User: My target is coenzyme PQQ synthesis protein D (PqqD) from Actinomycetes: MILALADGVSFRQTNTGLVMLFNRVSGIMYELNETAAEIAKIVADGATRLDELVDRMCVAFDGDSALIGEDTRRFVSDFIKLGIVTAREGED

My starting antibody Fv is: VH: QVQLVQSGAEVKKPGSSVKVSCEASGVTLNNGAISWVRQAPGQGLEWMGGIIIVFGTTNYAQKFQGRVTITADGLTSTVYMELSRLRSEDTAVYFCARGGHGGIIIVLAFGIWGQGTMVTVSA VL: DIQMTQSPSSLSASVGDRVTITCRASQSISNKVNWYQQKPGKAPSLLIFSTSNLQSGVPSRFSGSGSGTDFTLTISSLQPEDFATYYCQQIYFLPVTFGQGTKVEIK

The predicted pose of the binder on its target:
């Protein structure tokens, strides 16, 4: 599974660390917590395999790798449902 | 937990202005976006406008354009709504509201509300 | 501005009944509808966002559906604590608009 930001989604981080996503097509704006923000930053930098994203999240955050991986997959699912992230079958 | 605490009830004369405060408290040092919603006695909900605090960006419903001003003080985590040229029809409870809990918050899906501020406009 | 029209304006039902509240938008708003519950003297409480997603802590007897212009809130088995007024909200177009409300009374 290869992840990318949907067309029309912009990503802004403030000097206070708050991260905002704006969908230019729908006009909907989102506020992200620290975990969701890191996922969005990684995916915004370029098309990203889901297993690579999970690995990078386990490096970025302290804790149980299985729990971090579960949380990462849950946020990705939510991002896809919201139309913020697109997913396609990967060429592994 | 983020809580929104509003200033107390006000009684105003027609033609005057009112300024209602909404203070955020809890572990969050900034509120991303705050909206104001009013409700006249026995009536439904009416969105007045909102502010994206960190950017200072405001958007007002056309009905209130020119009469409403929403401002923020990031140092105190307080948002203000001022409504000018008050009429008896402006008698309502005024709520501040924001996106709720979670890691992905839809800004205009109001999961957290202030307690409301009753503003009564009477001669 | 997008008009949101709720139906009915009020209803009476018994505990255990299935209750359906509808909301119709004056034009297509995709799935960008939220639902709120408000009890007397209280601020509204978010129940459902993006048509069908339950807010955390909301009982599973609440569900939402619809798309385009027609949306429903369903309470599968009405409980005494569900006595309240319910509002739909669209956030697809600015200004944000709410339905006029549906008062649910328990017999």
């Amino acid at each position: 599974m290869i992840l990318a930001l949907a067309d029309g989604v912009s990503f802004r981080q403030t000097n206070t660390g708050l991260v905002m996503l704006f969908n230019r097509v729908s006009g909907i704006m989102y506020e992200l917590n620290e975990t969701a923000a890191e996922i969005a930053k990684i995916v915004a930098d370029g098309a990203t395999r889901l297993d690579e994203l999970v690995d990078r999240m386990c490096v970025a955050f302290d804790g149980d790798s299985a729990l971090i991986g579960e949380d990462t997959r849950r946020f990705v699912s939510d991002f896809i449902k919201l139309g913020i992230v697109t997913a396609r079958e990967g060429e592994d | 937990q983020v809580q929104l605490v509003q200033s107390g009830a006000e009684v105003k004369k027609p033609g005057s202005s009112v300024k209602v405060s909404c203070e955020a408290s809890g572990v969050t040092l900034n509120n991303g976006a705050i909206s104001w919603v009013r409700q006249a006695p026995g009536q439904g909900l009416e969105w007045m406008g909102g502010i994206i605090i960190v950017f200072g960006t405001t958007n007002y419903a056309q009905k209130f354009q020119g009469r409403v001003t929403i401002t923020a003080d990031g140092l105190t985590s307080t948002v203000y709504m001022e409504l000018s040229r008050l009429r008896s029809e402006d008698t309502a409870v005024y709520f501040c509201a924001r996106g709720g809990h979670g890691g992905i918050i839809i800004v205009l899906a109001f999961g957290i509300w202030g307690q409301g501020t009753m503003v009564t406009v009477s001669a | 501005d997008i008009q949101m029209t709720q139906s009915p304006s009020s209803l009476s039902a018994s505990v255990g009944d299935r209750v359906t509240i509808t909301c119709r938008a004056s034009q297509s708003i995709s799935n960008k509808v939220n639902w709120y519950q408000q009890k007397p003297g209280k601020a509204p409480s978010l129940l459902i966002f993006s048509t069908s997603n339950l807010q955390s802590g909301v009982p599973s007897r609440f569900s939402g559906s619809g798309s385009g212009t027609d949306f429903t809130l369903t309470i599968s088995s009405l409980q005494p604590e569900d006595f309240a007024t319910y509002y739909c909200q669209q956030i697809y177009f600015l200004p944000v608009t709410f339905g006029q409300g549906t008062k649910v009374e328990i017999k």

Where do they meet?

Model: The structures and binding changes here are computational predictions, not observations. Numbering is sequential along each chain; H: and L: mark heavy and light residues, and target residues have no prefix.

CDR-H3 runs along a target strand, pairing backbones with Met29, Glu31 and Asn33, while H:Ile104 rests in a hydrophobic patch. The light chain touches Ser26 and Ile28.

User: What happens with H:asparagine 31 to serine, L:asparagine 53 to methionine and L:phenylalanine 93 to lysine?

Model: None of the originals has a steady contact. Predicted affinity increases, making this the incumbent, the design that further replacements build on. H:Ser31 meets Leu18, L:Met53 reaches Lys81 and Leu82, and L:Lys93 stays free. The added packing may explain the gain.

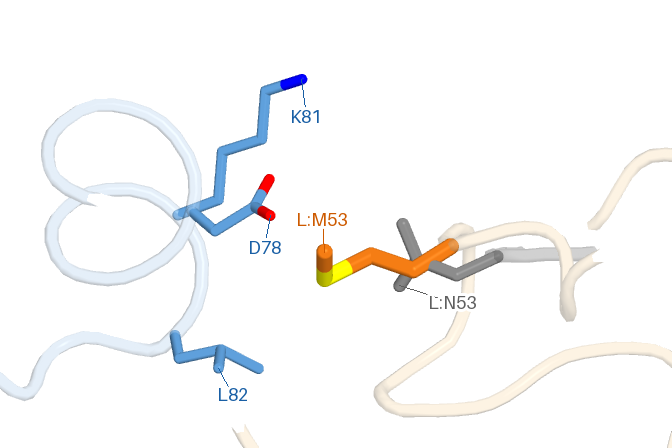
L:asparagine 53 to methionine near Asp78, Lys81 and Leu82, with the old side chain gray, the new orange and target residues blue. In every panel, a dashed line is a polar contact in that particular model; the description keeps to bonds found in a majority of the models.

User: And H:isoleucine 106 to methionine, H:valine 107 to proline and L:phenylalanine 49 to tryptophan?

Model: H:Ile106 touches Tyr30, H:Val107 pairs backbones with Met29, and framework L:Phe49 has no steady partner. Predicted affinity decreases sharply, with no reliable pose. Proline lacks an amide hydrogen and may disrupt strand pairing.

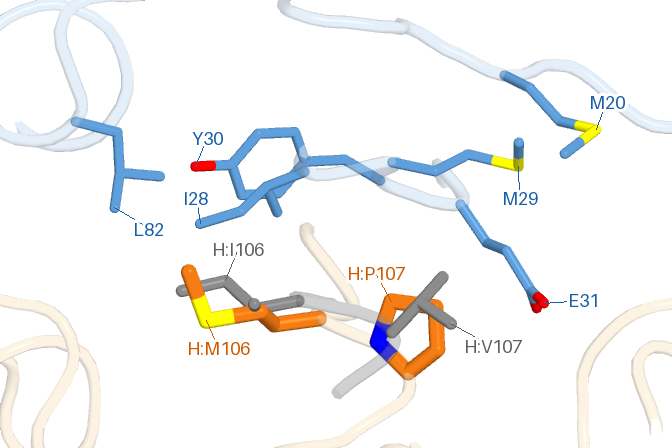
Replacements H:Met106 and H:Pro107 beside Met29 and Tyr30.

User: What about H:isoleucine 52 to valine, H:isoleucine 104 to tryptophan and H:isoleucine 105 to leucine?

Model: H:Ile52 in CDR-H2 touches Met29, H:Ile104 nestles among Leu32, Phe75, Phe79 and Leu82, and H:Ile105 pairs with Glu31. The predicted effect is strongly negative, and placement is uncertain. Tryptophan may be too bulky for the patch.

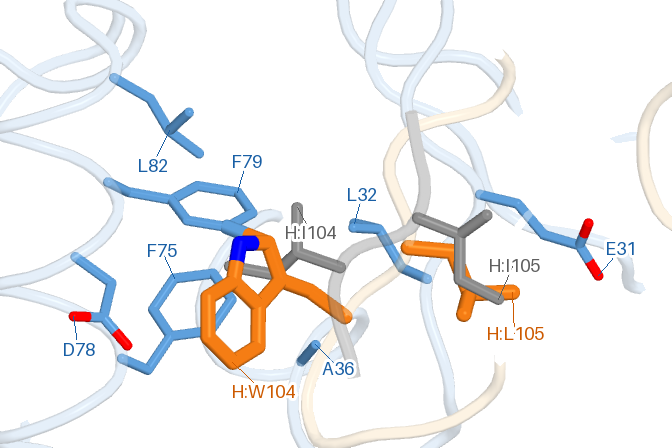
Replacements H:Trp104 and H:Leu105 near Glu31, Phe75 and Phe79.

User: H:phenylalanine 55 to isoleucine, H:isoleucine 104 to aspartate and L:lysine 32 to asparagine?

Model: H:Phe55 lies against Arg12 and Thr14, H:Ile104 in the patch, and L:Lys32 against Ile28. This round is predicted to impair binding severely, leaving no dependable structure. Burying aspartate's charge is probably costly.

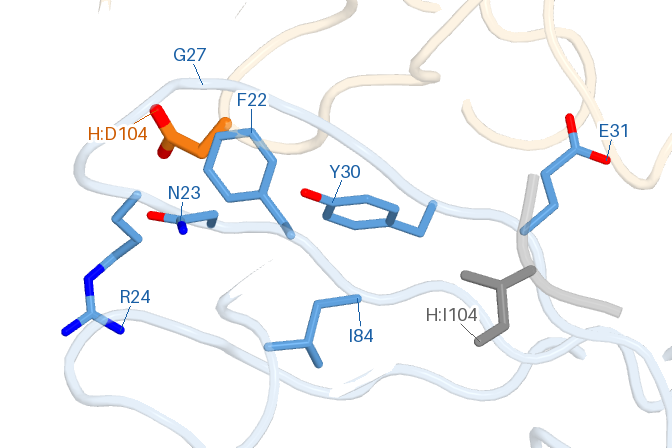
Replacement H:Asp104, overlaid on the earlier design's pose, with Phe22, Tyr30 and Glu31.

User: H:glycine 103 to serine, H:isoleucine 104 to valine and L:phenylalanine 49 to tyrosine?

Model: H:Gly103 pairs with Asn33, H:Ile104 fills the patch, and L:Phe49 is unengaged. Predicted affinity decreases greatly, and the pose is unresolved. Serine may restrict the loop, or valine underfill the patch.

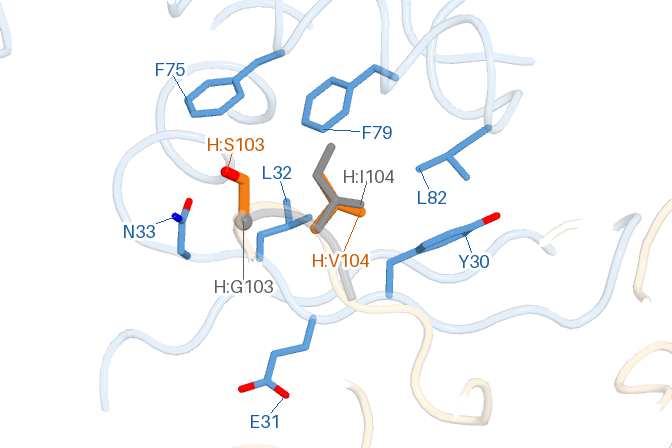
Replacements H:Ser103 and H:Val104 near Leu32, Asn33 and Phe75.

User: How about H:glycine 32 to leucine, H:valine 54 to leucine and H:glycine 103 to isoleucine?

Model: H:Gly32 grazes Glu31, H:Val54 touches Thr14, and H:Gly103 bonds to Asn33. The predicted effect is very negative, without a trustworthy pose. Large side chains may not fit where the glycines sit.

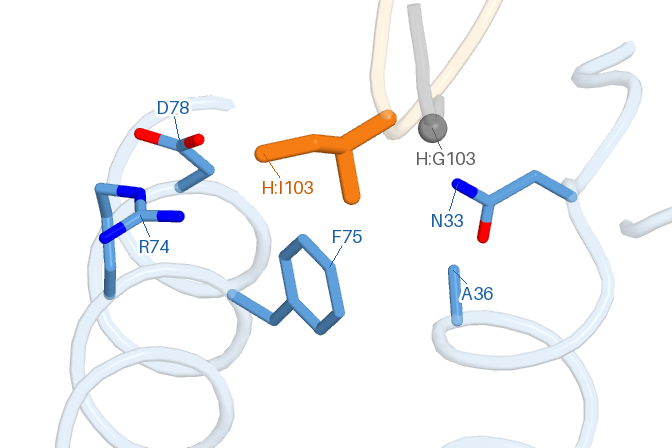
Replacement H:Ile103 near Asn33, Ala36 and Phe75.

User: H:glycine 103 to phenylalanine, H:isoleucine 105 to leucine and H:valine 107 to methionine?

Model: The originals pair with Asn33, Glu31 and Met29, respectively. Predicted affinity decreases steeply, and no clear arrangement emerges. Changing them together may unsettle the paired backbone.

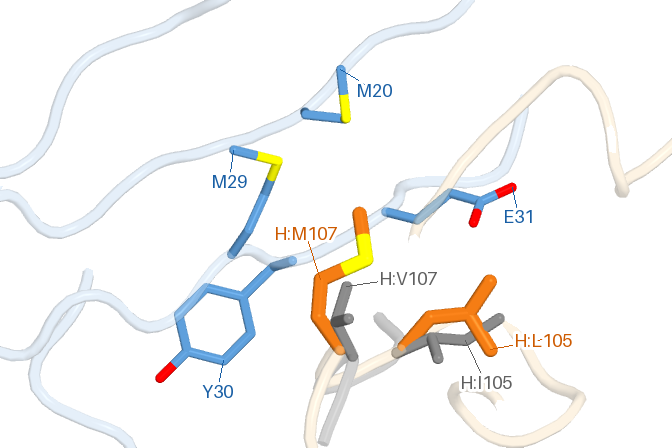
Replacements H:Leu105 and H:Met107 beside Met29 and Glu31.

User: H:isoleucine 105 to valine, H:valine 107 to leucine and L:proline 95 to threonine?

Model: The heavy residues pair with Glu31 and Met29, while L:Pro95 lacks steady contact. This set is predicted to improve binding greatly and becomes the incumbent.

Both pairings persist, H:Leu107 keeps the packing against Met29 and Glu31, and L:Thr95 stays free. L:Lys32 gains a hydrogen bond to the Lys81 backbone, yet Glu31 loses its H:Arg98 salt bridge and H:Ala33 bond, and H:Ile52 loosens from Met29. Leucine may fit more snugly, but the contacts do not explain so large a gain.

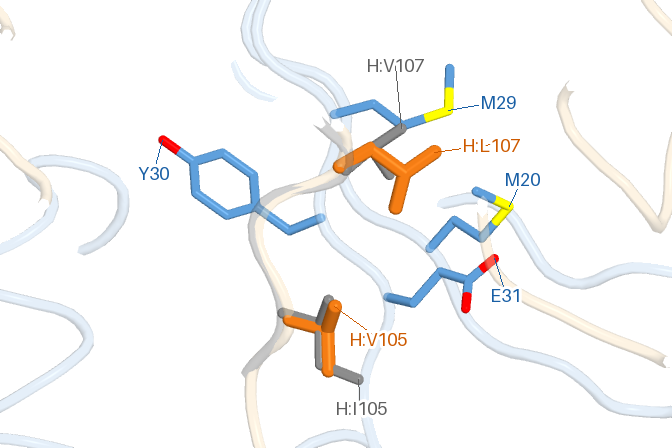
Replacements H:Val105 and H:Leu107 beside Met29 and Glu31.

User: What of H:isoleucine 104 to phenylalanine, H:valine 105 to tyrosine and L:lysine 93 to tyrosine?

Model: H:Ile104 touches the patch and Tyr30, H:Val105 pairs with Glu31, and L:Lys93 brushes Ser26 and Gly27. The predicted effect is strongly negative. H:Tyr105 adds a bond to Glu31, and L:Tyr93 bonds to Arg24 and Gly27, but H:Phe104 loses Tyr30, and contacts with Thr14 and Lys81 drop away elsewhere. The rings may shift the interface unfavorably.

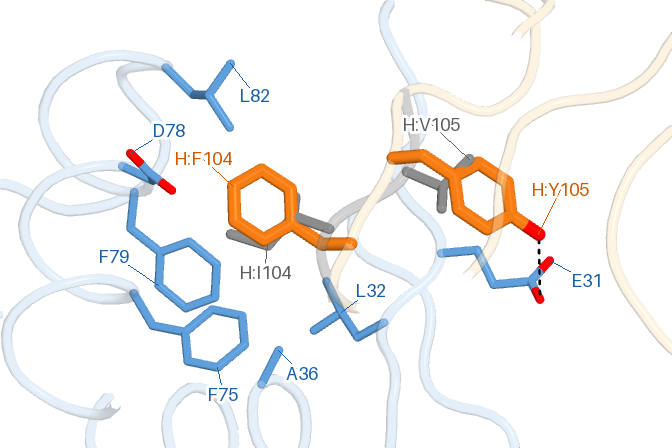
Replacements H:Phe104 and H:Tyr105 near Glu31, Phe75 and Phe79.

User: H:valine 105 to asparagine, H:isoleucine 106 to tryptophan and L:isoleucine 29 to tyrosine?

Model: H:Val105 pairs with Glu31, H:Ile106 leans on Tyr30, and L:Ile29 skims Val25 and Ser26. Predicted affinity decreases sharply, with the pose in doubt. Asparagine may weaken the strand, and the aromatics may crowd it.

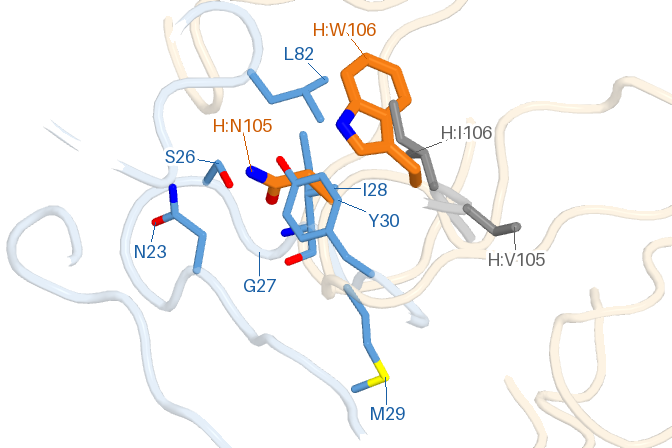
Replacements H:Asn105 and H:Trp106, overlaid on the earlier design's pose, with Ile28, Met29 and Tyr30.

User: H:serine 31 to threonine, H:isoleucine 52 to threonine and L:serine 30 to arginine?

Model: H:Ser31 touches Leu18, H:Ile52 grazes Met29, and L:Ser30 brushes Ser26 and Ile28. The predicted effect is negative. H:Thr31 bonds to Glu31, H:Thr52 meets Met29, and L:Arg30 skims Val25. Losing the Leu18 contact and the bond from L:Lys32 to Lys81 may outweigh the additions.

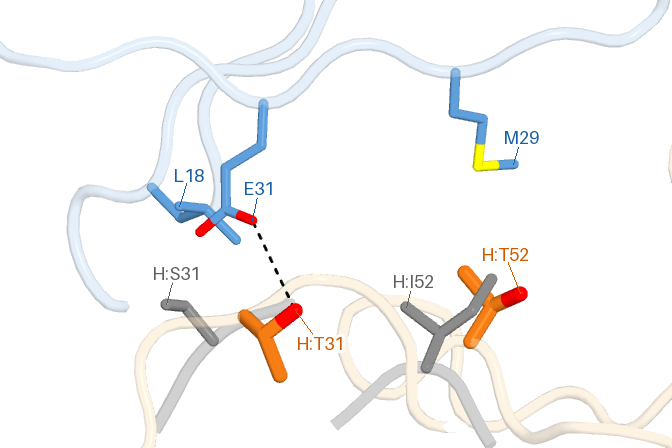
Replacements H:Thr31 and H:Thr52 near Leu18, Met29 and Glu31.

User: And H:phenylalanine 55 to tyrosine, H:isoleucine 104 to phenylalanine and H:leucine 107 to phenylalanine?

Model: H:Phe55 contacts Arg12 and Met20, H:Ile104 the patch, and H:Leu107 Met29 and Glu31. These are predicted to impair binding heavily, yielding no reliable complex. Rigid rings may suit this stretch of CDR-H3 poorly.

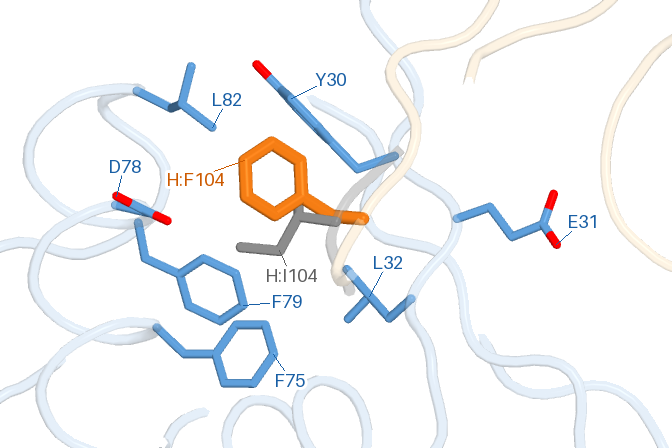
Replacement H:Phe104 among Leu32, Phe75 and Phe79.

User: H:valine 54 to alanine, H:isoleucine 104 to phenylalanine and L:methionine 53 to asparagine?

Model: H:Val54 covers Thr14 and Leu18, H:Ile104 the patch, and L:Met53 Asp78, Lys81 and Leu82. Predicted affinity decreases greatly, and placement is unclear. Phenylalanine is again suspect, though reduced packing at the flanks could contribute.

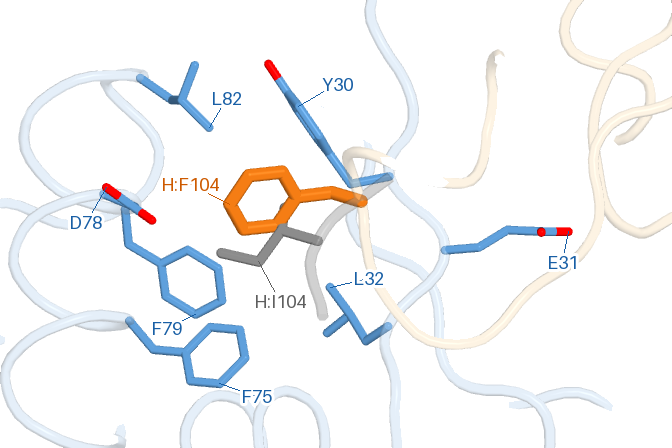
Replacement H:Phe104 near Tyr30, Phe79 and Leu82.

User: H:isoleucine 106 to alanine, H:leucine 107 to valine and L:methionine 53 to asparagine?

Model: The heavy pair covers Met29 through Glu31, and L:Met53 the helix around Lys81. This round is predicted to impair binding. H:Ala106 keeps Tyr30 and H:Val107 keeps Met29, but the latter loses Glu31, and L:Asn53 disengages. Thinner packing probably outweighs the returning H:Arg98 salt bridge.

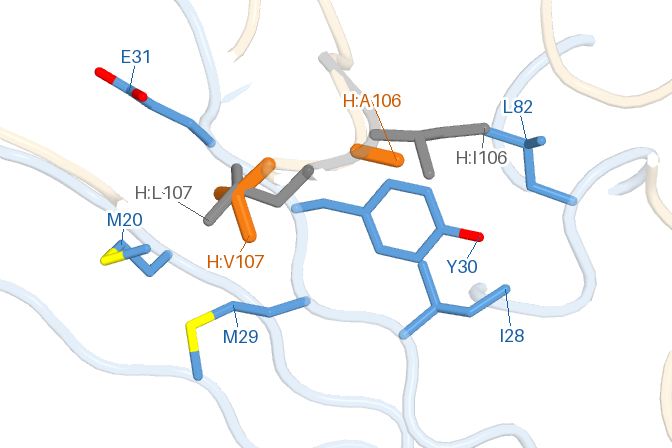
Replacements H:Ala106 and H:Val107 beside Met29, Tyr30 and Glu31.

User: What about H:serine 31 to glycine, H:glycine 32 to proline and H:glycine 103 to glutamine?

Model: H:Ser31 touches Leu18, and the glycine backbones bond to Glu31 and Asn33. The predicted effect is strongly negative. H:Gln103 keeps its pairing and reaches Phe75, but both CDR-H1 positions detach and the Lys81 bond disappears. Proline may distort CDR-H1.

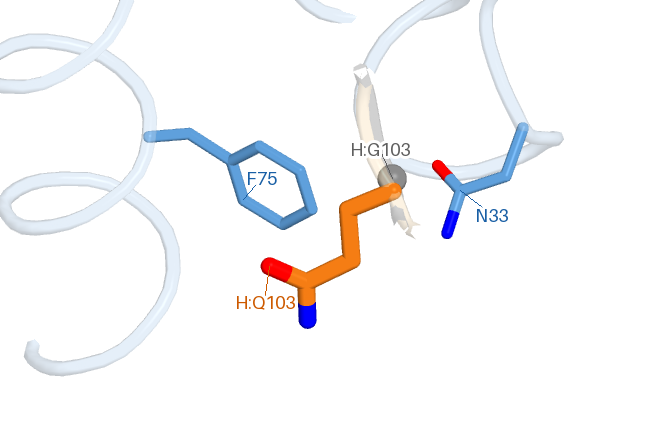
Replacement H:Gln103 beside Asn33 and Phe75.

User: H:glycine 99 to proline, H:alanine 109 to valine and L:lysine 32 to alanine?

Model: Only L:Lys32 has a steady contact, its bond to Lys81. Predicted affinity increases, and this becomes the incumbent. L:Ala32 merely grazes Ile28, while H:Val105 settles against Glu31 and L:Lys93 pairs backbones with Ser26. H:Pro99 and H:Val109 stay off the target, but might stiffen CDR-H3.

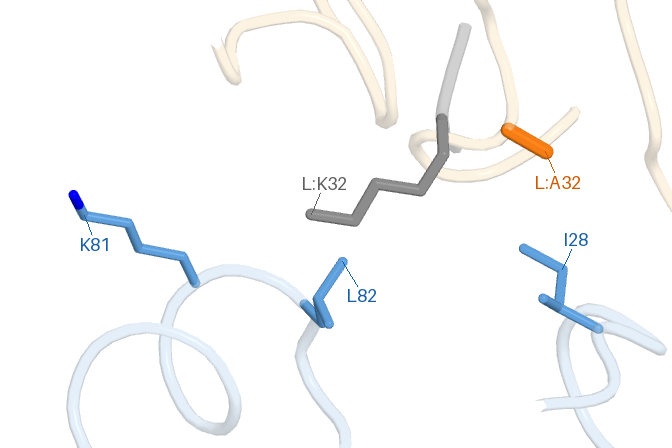
Replacement L:Ala32 near Ile28, Lys81 and Leu82.

User: H:valine 54 to histidine, H:leucine 107 to asparagine and L:lysine 93 to threonine?

Model: H:Val54 contacts Thr14 and Leu18, H:Leu107 Met29 and Glu31, and L:Lys93 Ser26. Predicted affinity decreases. Backbone pairing survives, and H:His54 and H:Asn107 bond to Thr16 and Glu31, respectively, but H:Gly32 loses its bond. The new polar contacts probably cannot repay the lost packing along the strand.

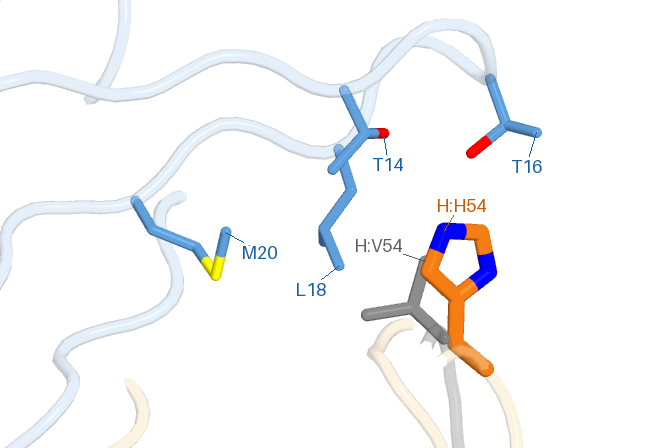
Replacement H:His54 near Thr14, Thr16 and Leu18.

User: Which design leads overall, and what does this target want?

Model: The leader combines rounds 1, 8 and 16, and its predicted affinity increases greatly over the start: VH: QVQLVQSGAEVKKPGSSVKVSCEASGVTLNSGAISWVRQAPGQGLEWMGGIIIVFGTTNYAQKFQGRVTITADGLTSTVYMELSRLRSEDTAVYFCARPGHGGIVILLVFGIWGQGTMVTVSA VL: DIQMTQSPSSLSASVGDRVTITCRASQSISNAVNWYQQKPGKAPSLLIFSTSMLQSGVPSRFSGSGSGTDFTLTISSLQPEDFATYYCQQIYKLTVTFGQGTKVEIK

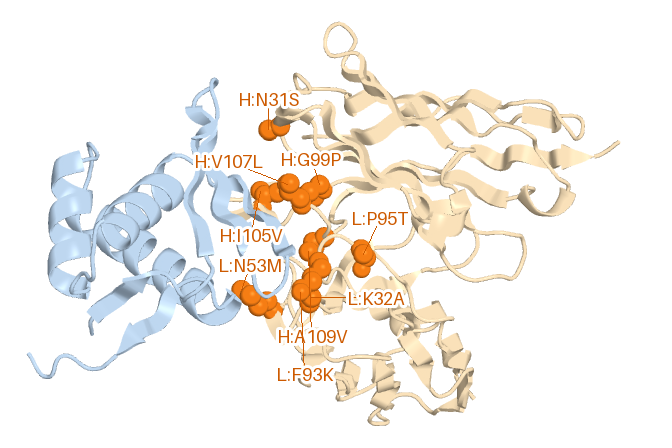
The final complex, with the target pale blue, the binder pale orange and side chains differing from the start as orange spheres.

The predictions favor a CDR-H3 strand paired with Asn33, Glu31 and Met29 through H:Gly103, H:Val105 and H:Leu107. Between these, they favor branched aliphatic side chains: H:Ile104 in the hydrophobic patch and H:Ile106 on Tyr30. Nonpolar support comes from H:Val54 on Thr14 and Leu18, H:Phe55 on Met20, and L:Met53 on the helix, while H:Gly32 and L:Lys93 supply backbone bonds.

They disfavor sets that put aromatic, charged or smaller residues at H:104, replace H:Gly32 or H:Gly103, or put proline or asparagine at H:107. Extra hydrogen bonds alone do not ensure better predicted binding. Because replacements always come in groups, each positional preference remains an inference.